Designing a minibinder against a shikimate kinase

A phenylalanine on one of the target's helices, with a methionine on one side and an aspartate on the other, was the most distinctive residue of this site. The target was shikimate kinase from Desulfovibrionaceae, and the binder was an 81-residue helical protein. All structures and effects on binding were predicted from computer models of the interface, and none was measured.

Target sequence: MTTPNEMIDIEYQIGEPKREKVLFSGKDKDIVIGGRESGNVFIFSLNDDLRKSIAADIAKKLGREVVIIKRNDGNPAIIEAAAKDNQIVSLPRGAALSEKNRNLLKDNGKVLYIMSDFMTLLNASDRSEDAREQISLMLNRFEPSFMNAAHHIVRSDQSYEEILQDALEKIVL

Starting binder sequence: DALFDPSLSDAERNRATAAFLDRAEEVAREAERRGGRYSRDERRQLRGYFGTLQPLLVSAPDEELFERADRLRMRFLWALR

A model of the two together, with the target as the first chain:
């Protein structure tokens, strides 16, 4: 297989990727979530602590309520959250495995995936000889569903403040 | 594929890995410049690089190569969204 060189041989005539920084001020409480009348933000990540912290800080910045849905709350909690307005919702990873749930969330708010880098997951693990393989299996199981659900991805290979700012900028698109 | 050949020395595997990561970095920069405007064949090739990067993280290249592979994996995932 000649995989490594095939992409380089493809014509690269389109413009550069661009990212504009959005400044948030004391008026952030009135900000409209981009294109979504509900004003809901739904957040997935394999990093549980980061997901919850970012959700809480977005909610604080926007003057909105944060909802932390737990694994055992089941589909009724997801349906209830999707039916409300102006909620910042932290979702358990398993919620993404259902196509029905993914569609419900996408129809009723802005979905963010806070993408976990491998080192961060490894550092949070027991760092056993099996840890890297277990992380790989976890990513294989959940990450395709997160990618399918998400309107935007927020990379976690930056500082916490940069992650939060990146998330705030993307929810207004 | 030299990246996963058990008959190669660690030094040989590290050299092959570094060469692969050099190529992957070139591809990631071009994909980022394209801003998501790829053909189906181009997108398949991006998936191929992404699919190679994850086993490299499992196979435990030296620490510098691991860190490069981790950052590239995220860049390719971003490019594939």

That phenylalanine, target Phe118, met the binder's second and third helices. The third helix continued across target Met115 and Met147 toward Ile153 and Arg155. Each mutant was made from the running best, initially the starting design, and compared with it. All mutations were in the binder.

1. Arg23Glu and Asp70Phe. Arg23, in the first helix, had no lasting target contact. Asp70, in the third, lay against target Asp117 and Phe118 and hydrogen-bonded to the backbone of Phe118 and Met119. Predicted affinity fell sharply, and no reliable binding position emerged. Phenylalanine removed a like-charge pairing with Asp117, but its ring could not replace the hydrogen bonds, which may have mattered more. Arg23Glu could also have contributed.

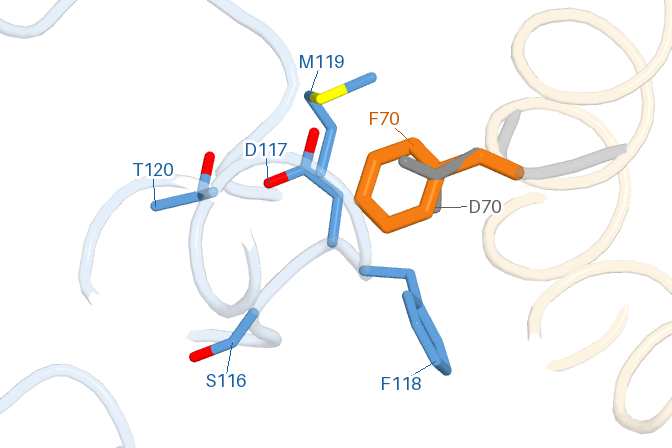
Asp70Phe overlaid on the earlier pose near target Asp117, Phe118 and Met119, with the old side chain gray, the new one orange and target residues blue. Each close-up shows one of several predicted models, with close polar atoms joined by dashes; the description keeps to bonds found in a majority of the models.

2. Glu32Phe and Arg73Phe. Glu32, in the first helix, made no persistent contact, while Arg73, in the third, rested on target Leu139 and formed a salt bridge with Glu143. The pair was predicted to be strongly deleterious, and the binder could not be placed with confidence. Arginine offers both a hydrocarbon stem and a charged tip, so losing the tip was a plausible cause.

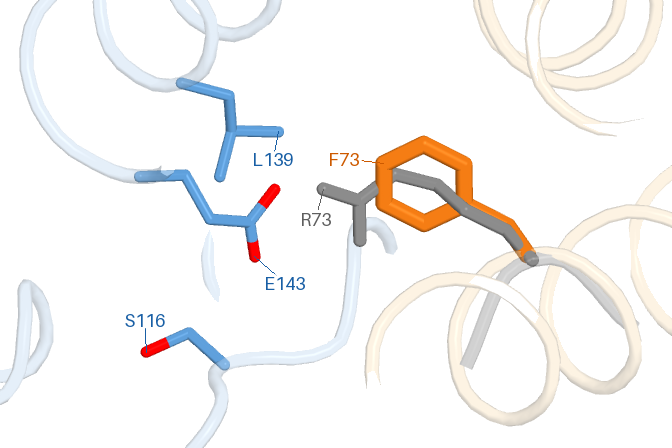
Arg73Phe overlaid on the earlier pose, beside target Ser116, Leu139 and Glu143.

3. Gln54Asn and Phe66Leu. Gln54, in the second helix, hydrogen-bonded to target Ser136 and Asn140. Phe66, in the third, nestled against target Phe118, Met119 and Arg132. Together the mutations were predicted to be neutral, and the running best was unchanged. Leu66 kept the same partners, but the shorter Asn54 only grazed its own. As the binder shifted, its Val58 backbone bonded to target Arg132, its Glu63 paired with Arg127 and its Glu67 touched Met119, while its Met74 left Arg155. Gains and losses may have cancelled.

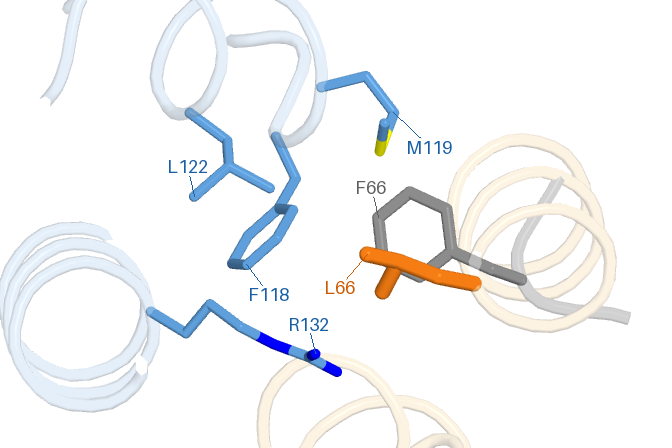
Phe66Leu among target Phe118, Met119, Leu122 and Arg132.

4. Tyr49Met and Gln54Asn. Tyr49, in the second helix, had no regular target partner, whereas Gln54 bonded to target Ser136 and Asn140. This mutant underperformed in silico. The binder adopted a different pose, in which Met49 stayed off the interface and Asn54 bonded only to Asn140. Shorter reach may have cost something, but the same asparagine had appeared in a neutral mutant, so it could not simply be blamed.

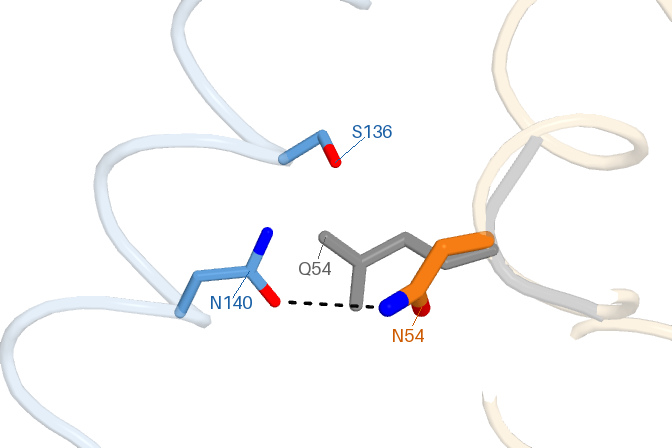
Gln54Asn near target Ser136 and Asn140, with the old binder overlaid on the new pose.

5. Phe66Leu and Leu77Tyr. Phe66 contacted the target patch around Phe118, and Leu77, further along the third helix, sat against target Met115, Glu143 and Met147. The combination was expected to reduce affinity greatly and gave no dependable pose. Because Leu66 had been tolerated in mutant 3, suspicion fell on Tyr77, whose rigid ring may have fitted poorly between the methionines.

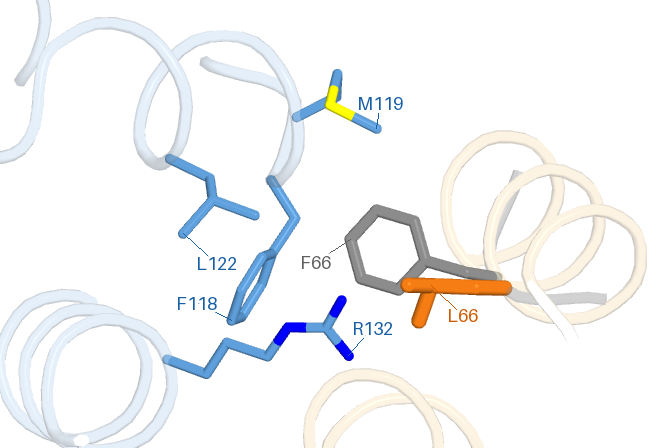
Phe66Leu overlaid on the earlier pose, with target Phe118, Met119, Leu122 and Arg132.

6. Glu42Ile and Arg73Lys. Glu42, in the second helix, did not consistently touch the target, while Arg73 spanned target Leu139 and Glu143. Predicted affinity dropped steeply, and the binder's placement became uncertain. Lysine preserved the positive charge, so arginine's longer reach and broad hydrogen-bonding tip may have been needed. Alternatively, Ile42 may have disturbed the binder itself.

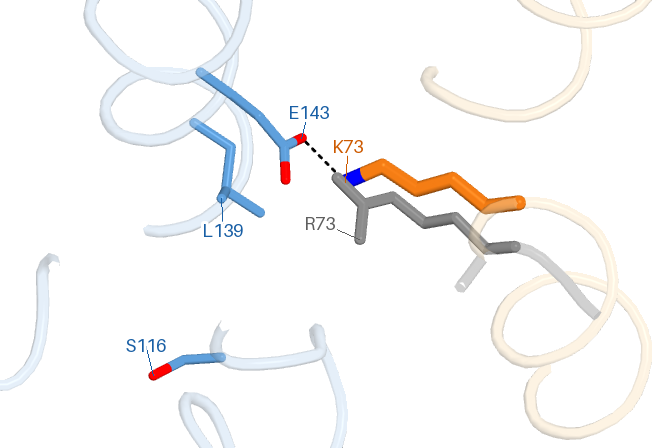
Arg73Lys beside target Ser116, Leu139 and Glu143.

7. Phe20Leu and Glu30Ala. Both residues belonged to the first helix, and neither had a stable target contact. The mutations were predicted to be very harmful. The pose shifted, yet neither new residue engaged the target, so the contacts did not explain the loss. An indirect effect on how the binder's helices sat together was possible.

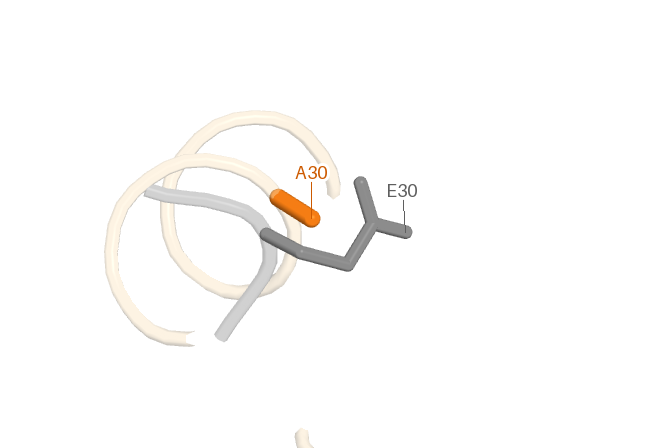
Glu30Ala with the old binder overlaid on the new pose and no target residue near enough to draw.

8. Glu32Lys and Arg34His. These first-helix residues also lacked regular target partners. The pair was expected to reduce affinity. Neither replacement made a lasting contact, but the binder moved and its Met74 lost touch with target Arg155. That loss also occurred in the neutral mutant 3, so it was at most a partial explanation.

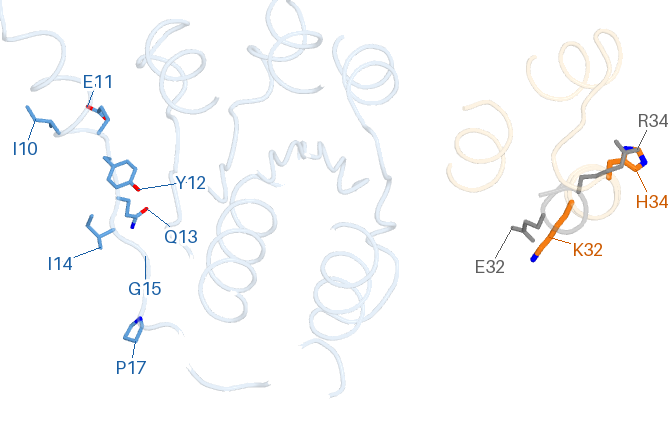
Glu32Lys and Arg34His, with target Ile10 through Gly15 and Pro17.

9. Glu42Gln and Arg73Glu. Glu42 was off the interface, and Arg73 held the salt bridge to target Glu143. The mutant underperformed badly in silico, with no convincing bound arrangement. Charge reversal would have turned attraction to Glu143 into repulsion. Phenylalanine, lysine and glutamate had now all accompanied large losses at position 73, pointing to a preference for arginine, although none was tested alone.

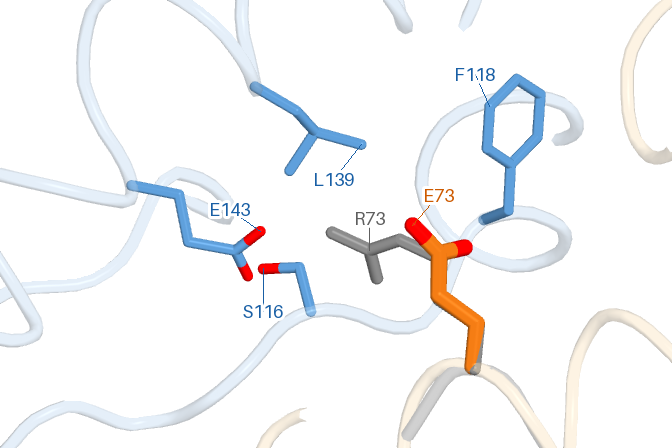
Arg73Glu overlaid on the earlier pose, near target Ser116, Phe118, Leu139 and Glu143.

10. Leu77Lys. Leu77 lay against target Met115, Glu143 and Met147, with no way to complement the glutamate's charge. Predicted affinity rose, and this mutant became the running best. In a shifted pose, Lys77 retained those contacts and added a salt bridge to Glu143. Its flexible stem probably stood in for leucine while its amine reached the acid, something the tyrosine of mutant 5 could not offer. As a lone mutation, it could be credited with the gain.

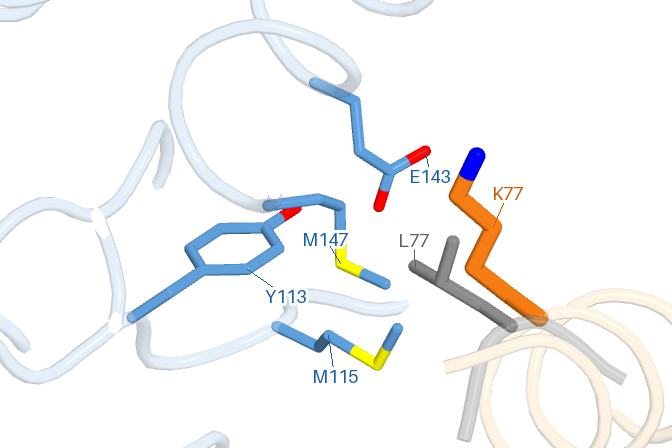
Leu77Lys among target Tyr113, Met115, Glu143 and Met147.

11. Ala60Val and Trp78Tyr. Ala60, in the loop after the second helix, only brushed target Arg132. Trp78, late in the third helix, rested on target Ile153 and Arg155. The pair was predicted to be beneficial and joined Lys77 in the new running best. The Val60 backbone hydrogen-bonded to Arg132, while Tyr78 kept tryptophan's partners, reached Met115 and hydrogen-bonded to target Lys170. A smaller ring with a hydroxyl seemed to suit this partly polar patch, though either mutation could have driven the gain. The binder also shifted, bringing its Glu32 into a salt bridge with Arg155 and breaking the one between its Lys77 and Glu143.

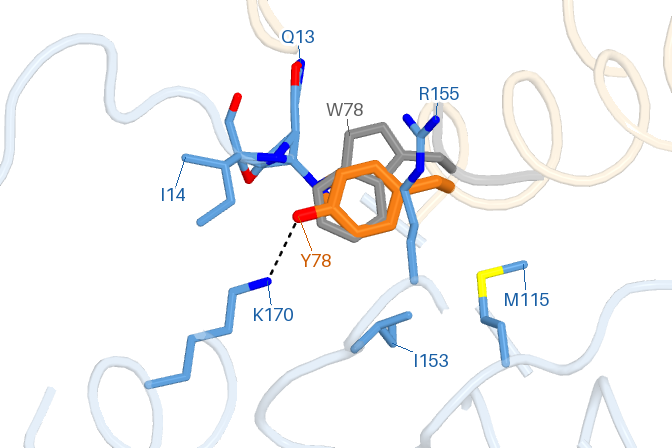
Trp78Tyr with target Met115, Ile153, Arg155 and Lys170.

12. Leu57Phe and Tyr78Thr. Leu57, in the second helix, touched target Phe118 and bonded through its backbone to Arg132. Tyr78 contacted target Met115, Ile153, Arg155 and Lys170. The changes were expected to reduce affinity severely. Phe57 still met Phe118 but lost the backbone bond, and Thr78 hardly reached the target, probably being too short. Binder Glu32 lost its salt bridge, and Gln54 parted from target Leu139 and the Ser136 backbone. New contacts from binder Glu63, Glu67 and Arg73 to target Arg127, Met119 and Ser116, respectively, apparently did not compensate.

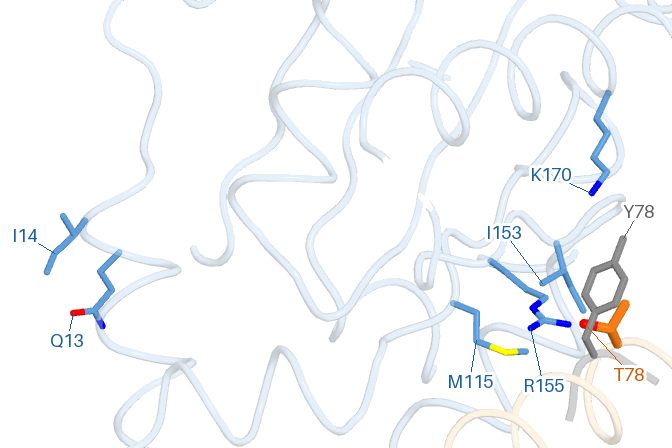
Tyr78Thr with target Met115, Ile153, Arg155 and Lys170.

13. Asp70Phe and Met74Phe. Asp70 bonded to the backbone of target Phe118 and Met119. One turn along, Met74 lay across target Met115, Ser116, Asp117, Arg155 and Asp157. Predicted affinity plunged, and no trustworthy pose was found. The added rings may have crowded this surface, but Asp70Phe had already accompanied a large loss, leaving the effect of Phe74 unresolved.

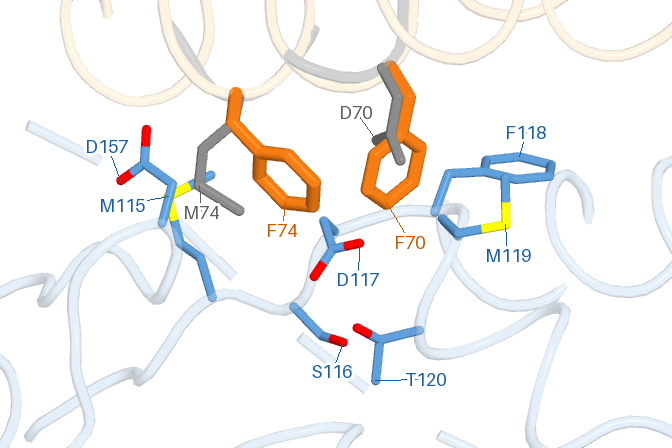
Asp70Phe and Met74Phe overlaid on the earlier pose, near target Met115 through Thr120 and Asp157.

14. Glu32Asp and Arg81Glu. Glu32 now paired with target Arg155, and the terminal Arg81 leaned on target Ile153. This mutant was predicted to be highly deleterious. Asp32 kept the charge but lost the salt bridge, presumably for lack of reach. Glu81 still touched Ile153, while binder Tyr78 slipped off target Met115. The charge reversal at position 81 could also have played a part.

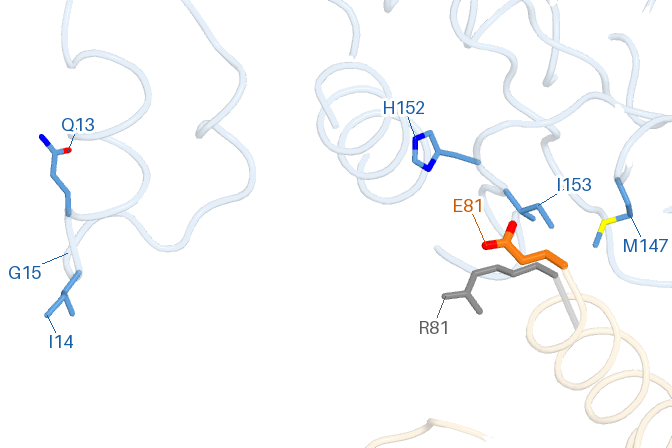
Arg81Glu near target Met147, His152 and Ile153.

15. Asp70Leu and Arg81Ile. Asp70 held the target backbone at Phe118 and Met119, and Arg81 contacted target Ile153. The pair was predicted to be severely harmful, leaving the binder without a well-defined position. Leucine is much closer to aspartate in size than phenylalanine is, so missing hydrogen bonds explained the position 70 results more consistently than bulk did. A contribution from Ile81 could not be excluded.

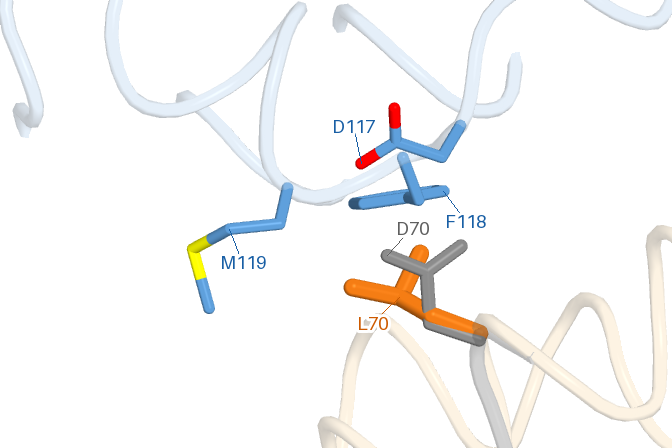
Asp70Leu overlaid on the earlier pose, beside target Asp117, Phe118 and Met119.

The best design overall was mutant 11, carrying Ala60Val, Leu77Lys and Trp78Tyr. It far outperformed the starting design in silico, and its interface was modelled with confidence.

Final binder sequence: DALFDPSLSDAERNRATAAFLDRAEEVAREAERRGGRYSRDERRQLRGYFGTLQPLLVSVPDEELFERADRLRMRFKYALR

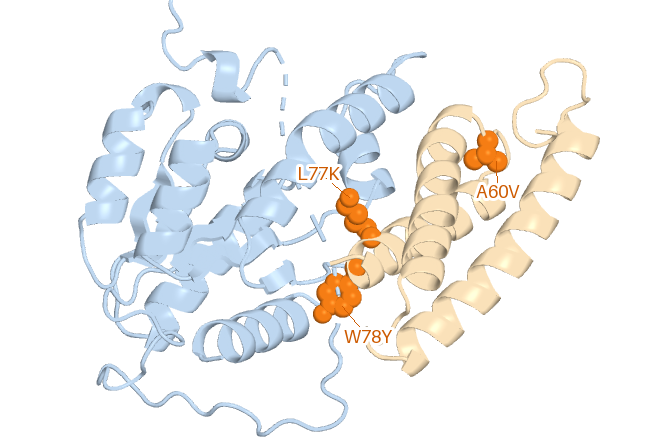
The final complex, with the target pale blue, the binder pale orange and side chains that differ from the start shown as orange spheres.

The predictions favored an interface carried mainly by the binder's third helix. They favored aspartate at position 70 for the target backbone at Phe118 and Met119, despite nearby Asp117, and arginine at 73 for Leu139 and Glu143. Position 77 suited a flexible, positive lysine, and 78 a tyrosine reaching from Met115 to Lys170. Binder Leu57 and Phe66 covered target Phe118, with leucine apparently tolerable at 66, and Met74 lay over the loops. At the edges, the favored design used the reach of Glu32 and Gln54, the Val60 backbone and Arg81.

The predictions argued against hydrophobic residues at 70, any tested replacement at 73, a ring at 77 and shortened side chains at 32 or 78. Most of these inferences came from paired mutations, and even positions away from the target could not be assumed harmless to change.